# Substitutions in a minibinder against NreC

The target is the oxygen regulatory protein NreC from Gammaproteobacteria.

Target sequence: MTFGEYTQLKILVVDDHDLIFDGLKSCLAPYPNLELVGFVTDGLSVYEECLKHKPDMVFMDLNLPGMSGVEAIRQLRKRWPDMMIIVLTASDEERKAREALDAGSNGYVLKNGSKSTLLAAIKSVTRGKNFLDPALDAKHIEALSLVEEGDIPVLTPREKQVLKLIFEGKRNRDIAEALLIGLKTVETHRMNIMRKLDAHNVADLMKWAHRMGI

Starting binder sequence: MRFFRSSPAARAVIERMLRLLEAIARGDGDRTSADYFEEGDEIIDDMFALGLEDEEDELRVAFLRAMAERRRRQ

The two are predicted to dock like this:
Amino acid sequence: MTFGEYTQLKILVVDDHDLIFDGLKSCLAPYPNLELVGFVTDGLSVYEECLKHKPDMVFMDLNLPGMSGVEAIRQLRKRWPDMMIIVLTASDEERKAREALDAGSNGYVLKNGSKSTLLAAIKSVTRGKNFLDPALDAKHIEALSLVEEGDIPVLTPREKQVLKLIFEGKRNRDIAEALLIGLKTVETHRMNIMRKLDAHNVADLMKWAHRMGI
Amino acid sequence: MRFFRSSPAARAVIERMLRLLEAIARGDGDRTSADYFEEGDEIIDDMFALGLEDEEDELRVAFLRAMAERRRRQ
Repeated sequence: MTFGEYTQLKILVVDDHDLIFDGLKSCLAPYPNLELVGFVTDGLSVYEECLKHKPDMVFMDLNLPGMSGVEAIRQLRKRWPDMMIIVLTASDEERKAREALDAGSNGYVLKNGSKSTLLAAIKSVTRGKNFLDPALDAKHIEALSLVEEGDIPVLTPREKQVLKLIFEGKRNRDIAEALLIGLKTVETHRMNIMRKLDAHNVADLMKWAHRMGI
Repeated sequence: MRFFRSSPAARAVIERMLRLLEAIARGDGDRTSADYFEEGDEIIDDMFALGLEDEEDELRVAFLRAMAERRRRQ
């Protein structure tokens, strides 16, 4: 089995469970061109270990002590634009897969999947293609970042006004003053907007504002 | 420090990180891990924008080590 143009592929494993590393060693043993160069159990150590080992590819768990795997991916991608990053995780939540892809991962594989799924992911990613575990709905996950072409959640007129002011960089107090409403009322509208848009941070809200033409 | 004389902006950003490292080491104030990560990320972004690549690696590692040490003390 070939893995792109790599005669030797250095892989760093990031997971806080020792049995995962042993399982991966067994899984990859038939493939001498795949080299496991290290095992990191703490999200705060990932960057330094990448400087040390200079891996071509990282297997990244999302639930790490110290720093979340998504944030670790974001840091690695900023520093290494071409590093191949495959998420290997127990989480089948499609929103989490979207977050990891947005942060810069190239693949998303479930730990409870087959050995052949992981090997297919390595093969695809080394050839420049993204990979999603077949247990996940790839079209739905892709659509999560492209929702601006699909149905848009219904916001009330007041909620649209609040979202527009957030996009303009106004703080809650400034929004309350501009709309002549209480500060608590702004906070309530903000919470409702985040719930309706399934937004978890300001960056999520900004994506929706652009999509809605606000 | 082995940072060469560069623009005032570059020196200021490096000094901001060094002060943050001192604050993390002291454990002063009411700042949470999230607060420290937010400030650290902002400084790192500024270092990247100024082209301080070698300093970025060195100081990011120092920052992440400081956060790991802080967590062990908690």

All structures and effects on binding here are computed rather than measured, reflecting how a structure prediction model judges the interface.

## Variant 1: Asp41 to Asn

Problem: Binder Asp41, in helix 2, lies near the target's Glu71. What happens when it becomes Asn?

Solution: Predicted affinity increases, making this the running best. The pose shifts, Asn41 grazes target Glu71 and Gln75, and binder Arg71 meets target Pro65. The neutral amide probably relieves repulsion between two carboxylates while keeping a similar size.

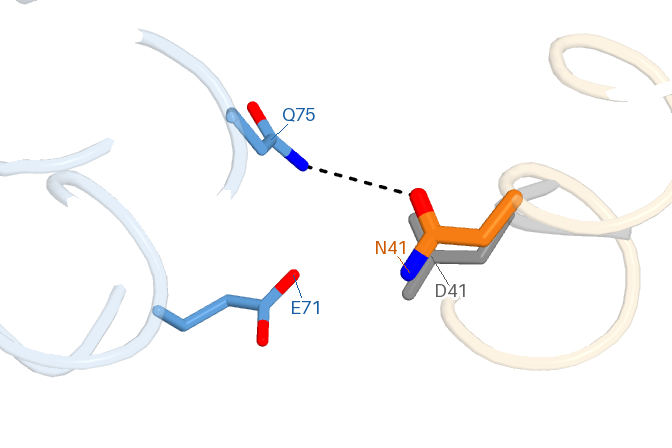
Asp41 to Asn beside target Glu71 and Gln75, with the old side chain gray, the new one orange and target residues blue. Dashes in these pictures mark polar contacts in a single prediction; the discussion ignores those that don't recur across predictions.

## Variant 2: Asn41 to His

Problem: Binder Asn41 lightly contacts target Glu71 and Gln75. How does His fare there?

Solution: It is predicted to impair binding severely, so Asn stays. No reliable pose emerges, but the larger ring may fit poorly where a compact amide sits comfortably.

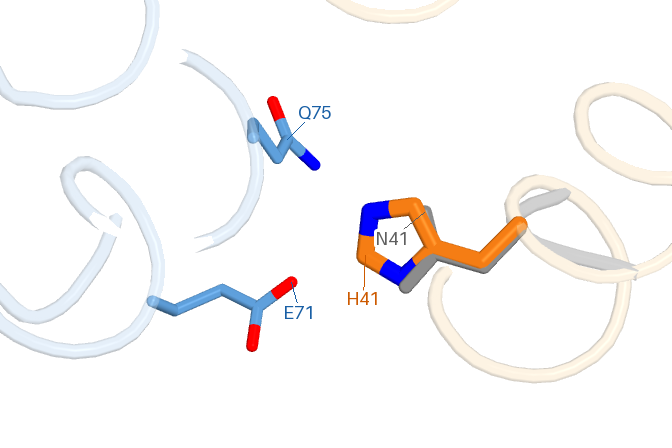
Asn41 to His, overlaid on the earlier pose, with target Glu71 and Gln75.

## Variant 3: Arg71 to Leu

Problem: Binder Arg71, in helix 3, forms a salt bridge with target Asp42 and rests against Pro65 and Gly66. What does Leu do here?

Solution: Predicted affinity decreases, and the substitution is dropped. In a shifted pose, Leu71 retains only target Gly66, while binder Leu64 gains target Leu44. That extra packing apparently does not repay the lost contacts.

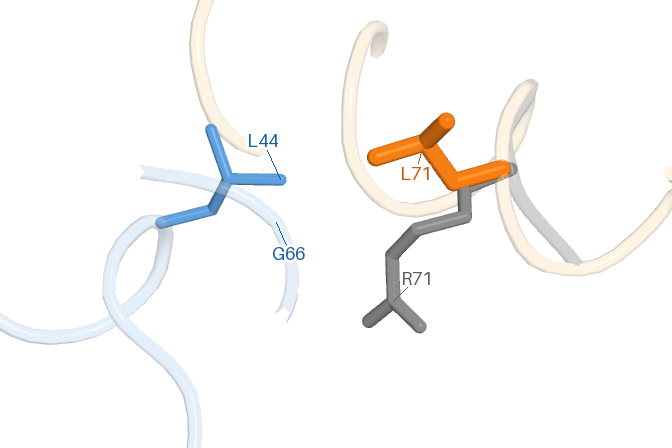
Arg71 to Leu near target Leu44 and Gly66, with the old binder overlaid on the new pose.

## Variant 4: Ala68 to Arg

Problem: Binder Ala68, in helix 3, sits against target Leu44. What follows from replacing it with Arg?

Solution: The substitution is predicted to improve binding and joins the running best. The pose adjusts, and Arg68 touches target Asp42 and Leu44 and hydrogen bonds to Ser45. Binder Leu64 also reaches Leu44. Arginine's long stem probably preserves nonpolar contact while its tip finds polar partners beyond alanine's reach.

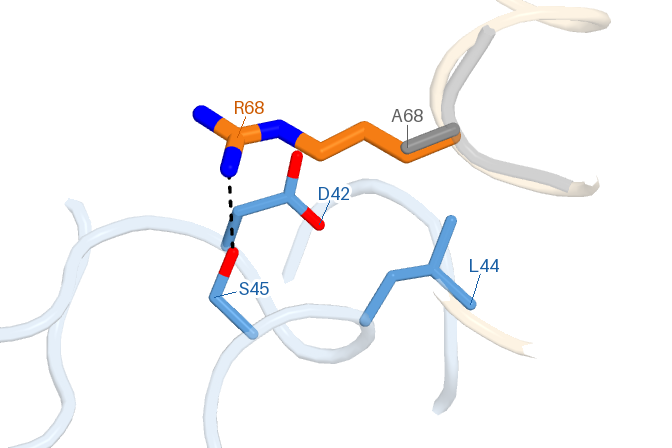
Ala68 to Arg near target Asp42, Leu44 and Ser45, with the old binder overlaid on the new pose.

## Variant 5: Asp57 to Tyr

Problem: Binder Asp57, in helix 3, hydrogen bonds to target Tyr47, lies against Leu51 and Arg79, and forms a salt bridge with that arginine. What is the effect of Tyr?

Solution: Predicted affinity decreases sharply, so Asp57 remains. The variant cannot be placed with confidence. A bulky neutral ring cannot form the salt bridge and likely disturbs the hydrogen bond as well.

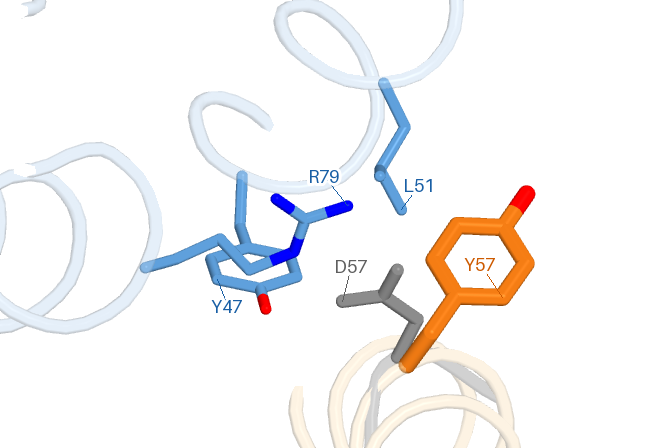
Asp57 to Tyr, overlaid on the earlier pose, with target Tyr47, Leu51 and Arg79.

## Variant 6: Met67 to Val

Problem: The binder's Met67, in helix 3, leans on target Leu44. How does Val compare?

Solution: Val is predicted to impair binding greatly and is discarded. It still touches Leu44, and binder Phe37 gains target Glu71, so the contacts do not explain the result. A short, beta-branched side chain may suit this helix less well.

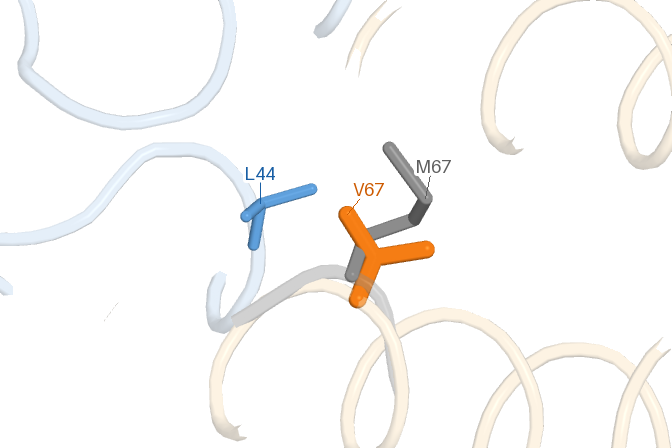
Binder Met67 to Val beside target Leu44.

## Variant 7: Phe48 to Arg, Arg71 to Tyr

Problem: Binder Phe48, in helix 2, rests on target Lys78. Binder Arg71 pairs with target Asp42 and touches Gly66. What happens when they become Arg and Tyr, respectively?

Solution: Predicted affinity increases, and both substitutions carry forward. In a shifted pose, Arg48 keeps contact with Lys78 and hydrogen bonds to its backbone, while Tyr71 covers target Pro65 and Gly66. Binder Arg60 gains a hydrogen bond to target Tyr47. These additions may outweigh the loss of Asp42 contacts from binder positions 68 and 71, though neither substitution can be credited alone.

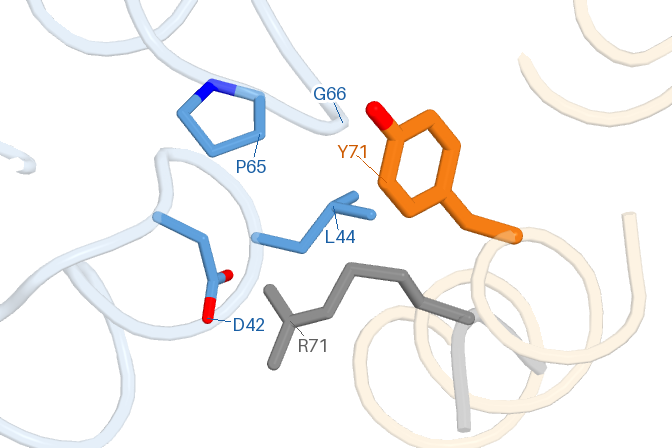
Arg71 to Tyr with target Asp42, Leu44, Pro65 and Gly66.

## Variant 8: Phe37 to Tyr, Glu42 to Lys, Leu64 to Ile

Problem: In binder helix 2, Phe37 contacts target Leu44 and Met67, while the binder's Glu42 has no stable partner. In helix 3, Leu64 touches target Tyr47. How do these substitutions fare together?

Solution: They are predicted to impair binding strongly, and none is kept. No dependable pose results. The added hydroxyl at 37 or altered branching at 64 might upset nonpolar packing, but the effects cannot be separated.

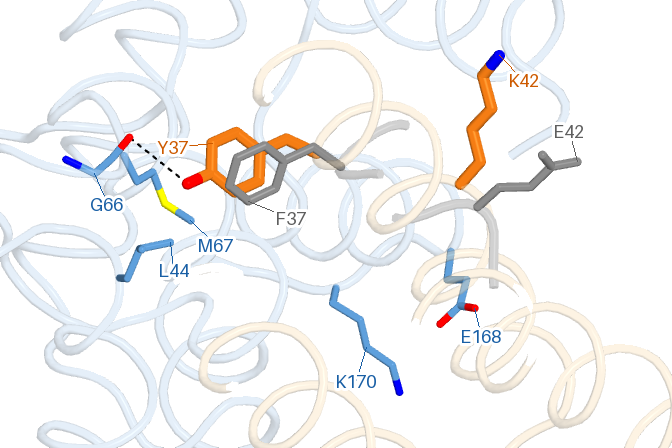
Phe37 to Tyr and Glu42 to Lys with target Leu44, Gly66, Met67, Glu168 and Lys170.

## Variant 9: Ser33 to Lys, Glu56 to Leu, Arg60 to Met

Problem: Binder Ser33, in helix 2, makes no lasting target contact. In helix 3, Glu56 brushes target Tyr47, and binder Arg60 lies against that tyrosine, hydrogen bonding to it and to target Gln75. What does changing all three do?

Solution: This set is predicted to improve binding and becomes the running best. Lys33 hydrogen bonds to the backbone of target Gly66, Met60 nestles against Tyr47 and Gln75, and Leu56 only skims Tyr47. Binder Tyr71 loses target Pro65 and Gly66. The new backbone bond may help, as may removing a positive charge near target Lys78, but no substitution is isolated.

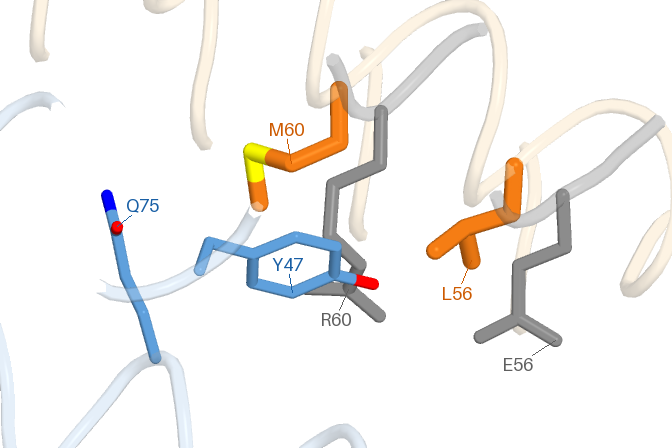
Arg60 to Met and Glu56 to Leu with target Tyr47 and Gln75.

## Variant 10: Lys33 to His, Asp57 to Phe, Leu64 to Val

Problem: Binder Lys33 bonds to the backbone of target Gly66. Binder Asp57 engages target Tyr47, Leu51 and Arg79, and binder Leu64 spans target Leu44 and Tyr47. What do these replacements do?

Solution: Predicted affinity decreases steeply, leaving the running best unchanged. The pose is uncertain. As in variant 5, an aromatic ring at 57 removes the salt bridge, a plausible cause, although the shorter side chains at 33 and 64 could contribute.

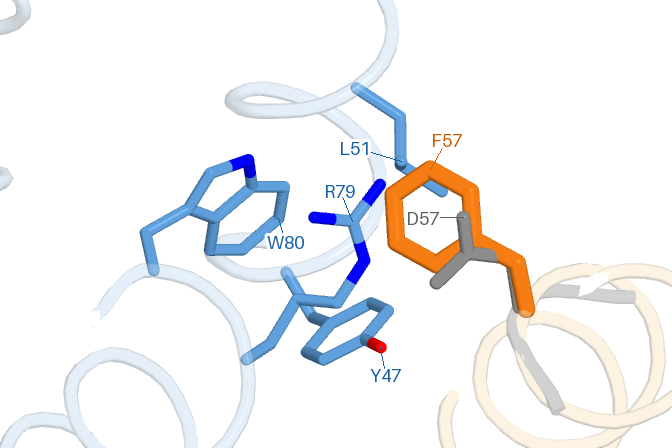
Asp57 to Phe, overlaid on the earlier pose, with target Tyr47, Leu51, Arg79 and Trp80.

## Variant 11: Asp57 to Glu, Val61 to Pro, Leu64 to Glu

Problem: Along binder helix 3, Asp57 meets target Tyr47, Leu51 and Arg79; Val61 touches target Glu48; and Leu64 contacts target Leu44 and Tyr47. How does this combination behave?

Solution: It is predicted to impair binding severely and is set aside. With no trustworthy pose, several explanations remain. Glu57 keeps the charge but may overreach, proline can distort a helix, and Glu64 puts a charge against a largely nonpolar surface.

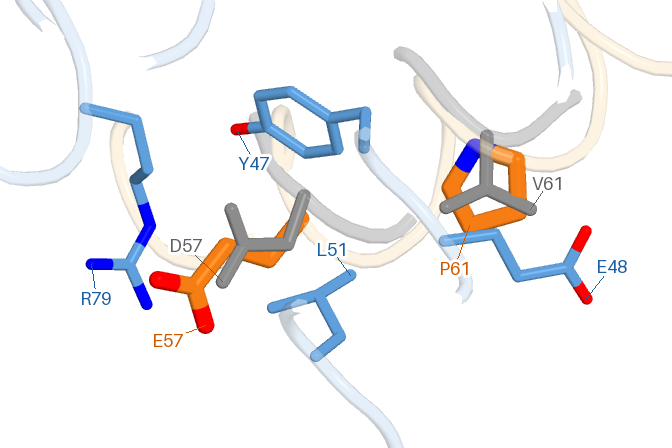
Asp57 to Glu and Val61 to Pro, overlaid on the earlier pose, with target Tyr47, Glu48, Leu51 and Arg79.

## Variant 12: Met60 to Phe, Leu64 to Phe, Arg68 to Met

Problem: Binder Met60 contacts target Tyr47 and Gln75, and binder Leu64 contacts target Leu44 and Tyr47. Binder Arg68 touches Leu44 and hydrogen bonds to target Ser45. What comes of making this face more hydrophobic?

Solution: A large decrease in predicted affinity follows, and the running best stands. Phe64 adds target Met67 and Gln75, but Phe60 loses Gln75 and Met68 keeps only Leu44. Two neighboring rings may crowd the interface, or the loss of arginine's polar tip may matter.

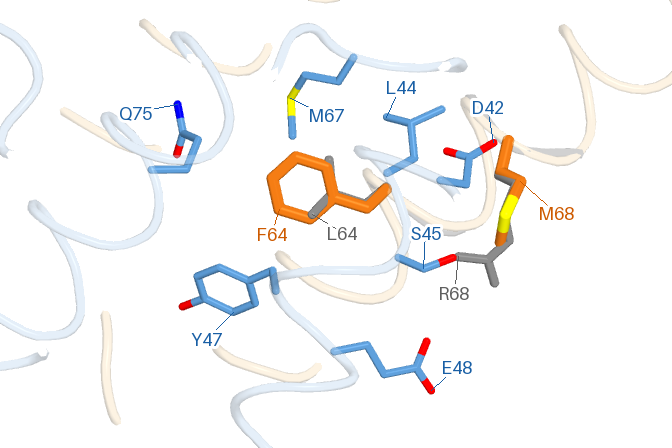
Leu64 to Phe and Arg68 to Met with target residues including Leu44, Ser45, Tyr47, Met67 and Gln75.

## Variant 13: Phe37 to Leu, Glu53 to Ile, Leu56 to Ala

Problem: Binder Phe37 rests on target Leu44 and Met67. In binder helix 3, Glu53 has no regular partner and Leu56 grazes target Tyr47. What is the combined effect?

Solution: Predicted affinity increases, and all three enter the running best. Leu37 retains target Met67, Ile53 meets target Arg79, and Ala56 has no persistent contact. Binder Arg48 moves from target Lys78 to Arg79 and hydrogen bonds to Tyr47, while binder Asp45 settles against Lys78. Binder Leu64 loses Leu44, and Arg68 loses its hydrogen bond to target Ser45. Closer packing around Arg79 may explain the gain, which belongs to the set as a whole.

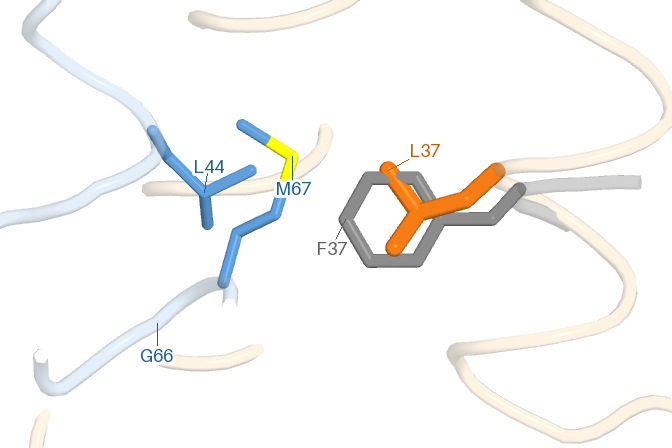
Phe37 to Leu with target Leu44, Gly66 and Met67.

## Variant 14: Glu22 to Asp, Gly27 to Asp, Glu39 to Asp

Problem: Binder Glu22 in helix 1, Gly27 in a loop and Glu39 in helix 2 all lack consistent target contacts. What happens when each becomes Asp?

Solution: Predicted affinity is essentially unchanged, and the substitutions are not adopted. The pose shifts, but none of the aspartates engages the target, which probably explains the neutral result.

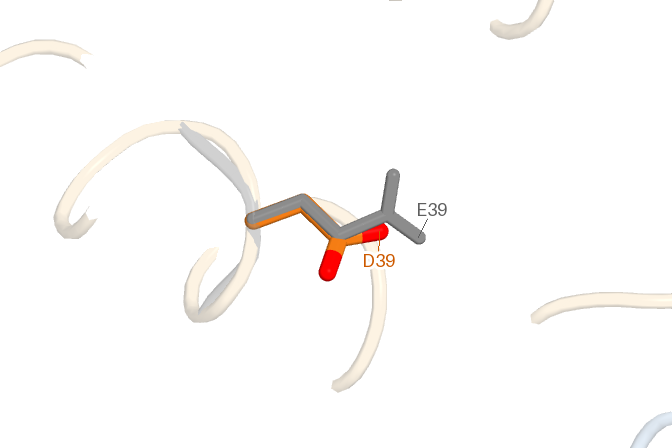
Glu39 to Asp, with the old binder overlaid on the new pose and no target residue near enough to draw.

## Variant 15: Glu39 to Asp

Problem: Binder Glu39 has no stable partner on the target. What does Asp do here on its own?

Solution: Predicted binding stays about level, so Glu39 is retained. Despite a shift in pose, Asp39 also finds no partner, suggesting that side-chain length matters little here.

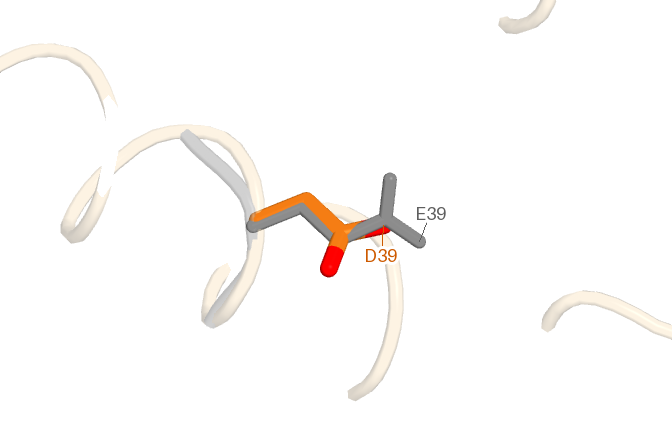
Glu39 to Asp, with no target residue close enough to show.

## The overall best design

Variant 13 is the overall best, with a confidently modelled interface and predicted binding far better than that of the starting design.

Final binder sequence: MRFFRSSPAARAVIERMLRLLEAIARGDGDRTKADYLEEGNEIIDDMRALGLIDEADELMVAFLRAMRERYRRQ

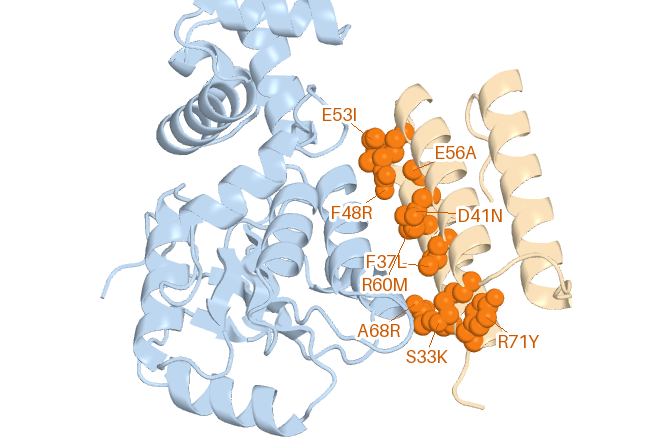
The whole final complex, with the target pale blue, the binder pale orange and side chains that differ from the start as orange spheres.

## What this target wants from a binder

The predictions favor an interface built on binder helices 2 and 3. In helix 3, they favor a short acid, Asp57, linking target Tyr47 and Arg79, with nonpolar Ile53 also against Arg79. Moderately sized nonpolar residues follow: Met60 and Leu64 on target Tyr47, Val61 on target Glu48, and Met67 on target Leu44. Binder Arg65 and Arg68 both form salt bridges with Glu48 in the final model, and Arg68 also hydrogen bonds to the Leu44 backbone.

In helix 2, they favor a compact neutral amide, Asn41, which ends up hydrogen bonding to target Glu71 and Gln75. Binder Asp45 pairs with target Lys78, and Leu37 covers target Met67. The binder's long basic Lys33 and Arg48 reach the target's Gly66 backbone and Tyr47, respectively, though these and several other residues arrive only in combinations.

The predictions disfavor Asp or His at binder position 41, an aromatic ring at 57, Val at 67 and Leu at 71. Every variant replacing Leu64 also has much lower predicted affinity, but always alongside other substitutions, so that warning is less certain.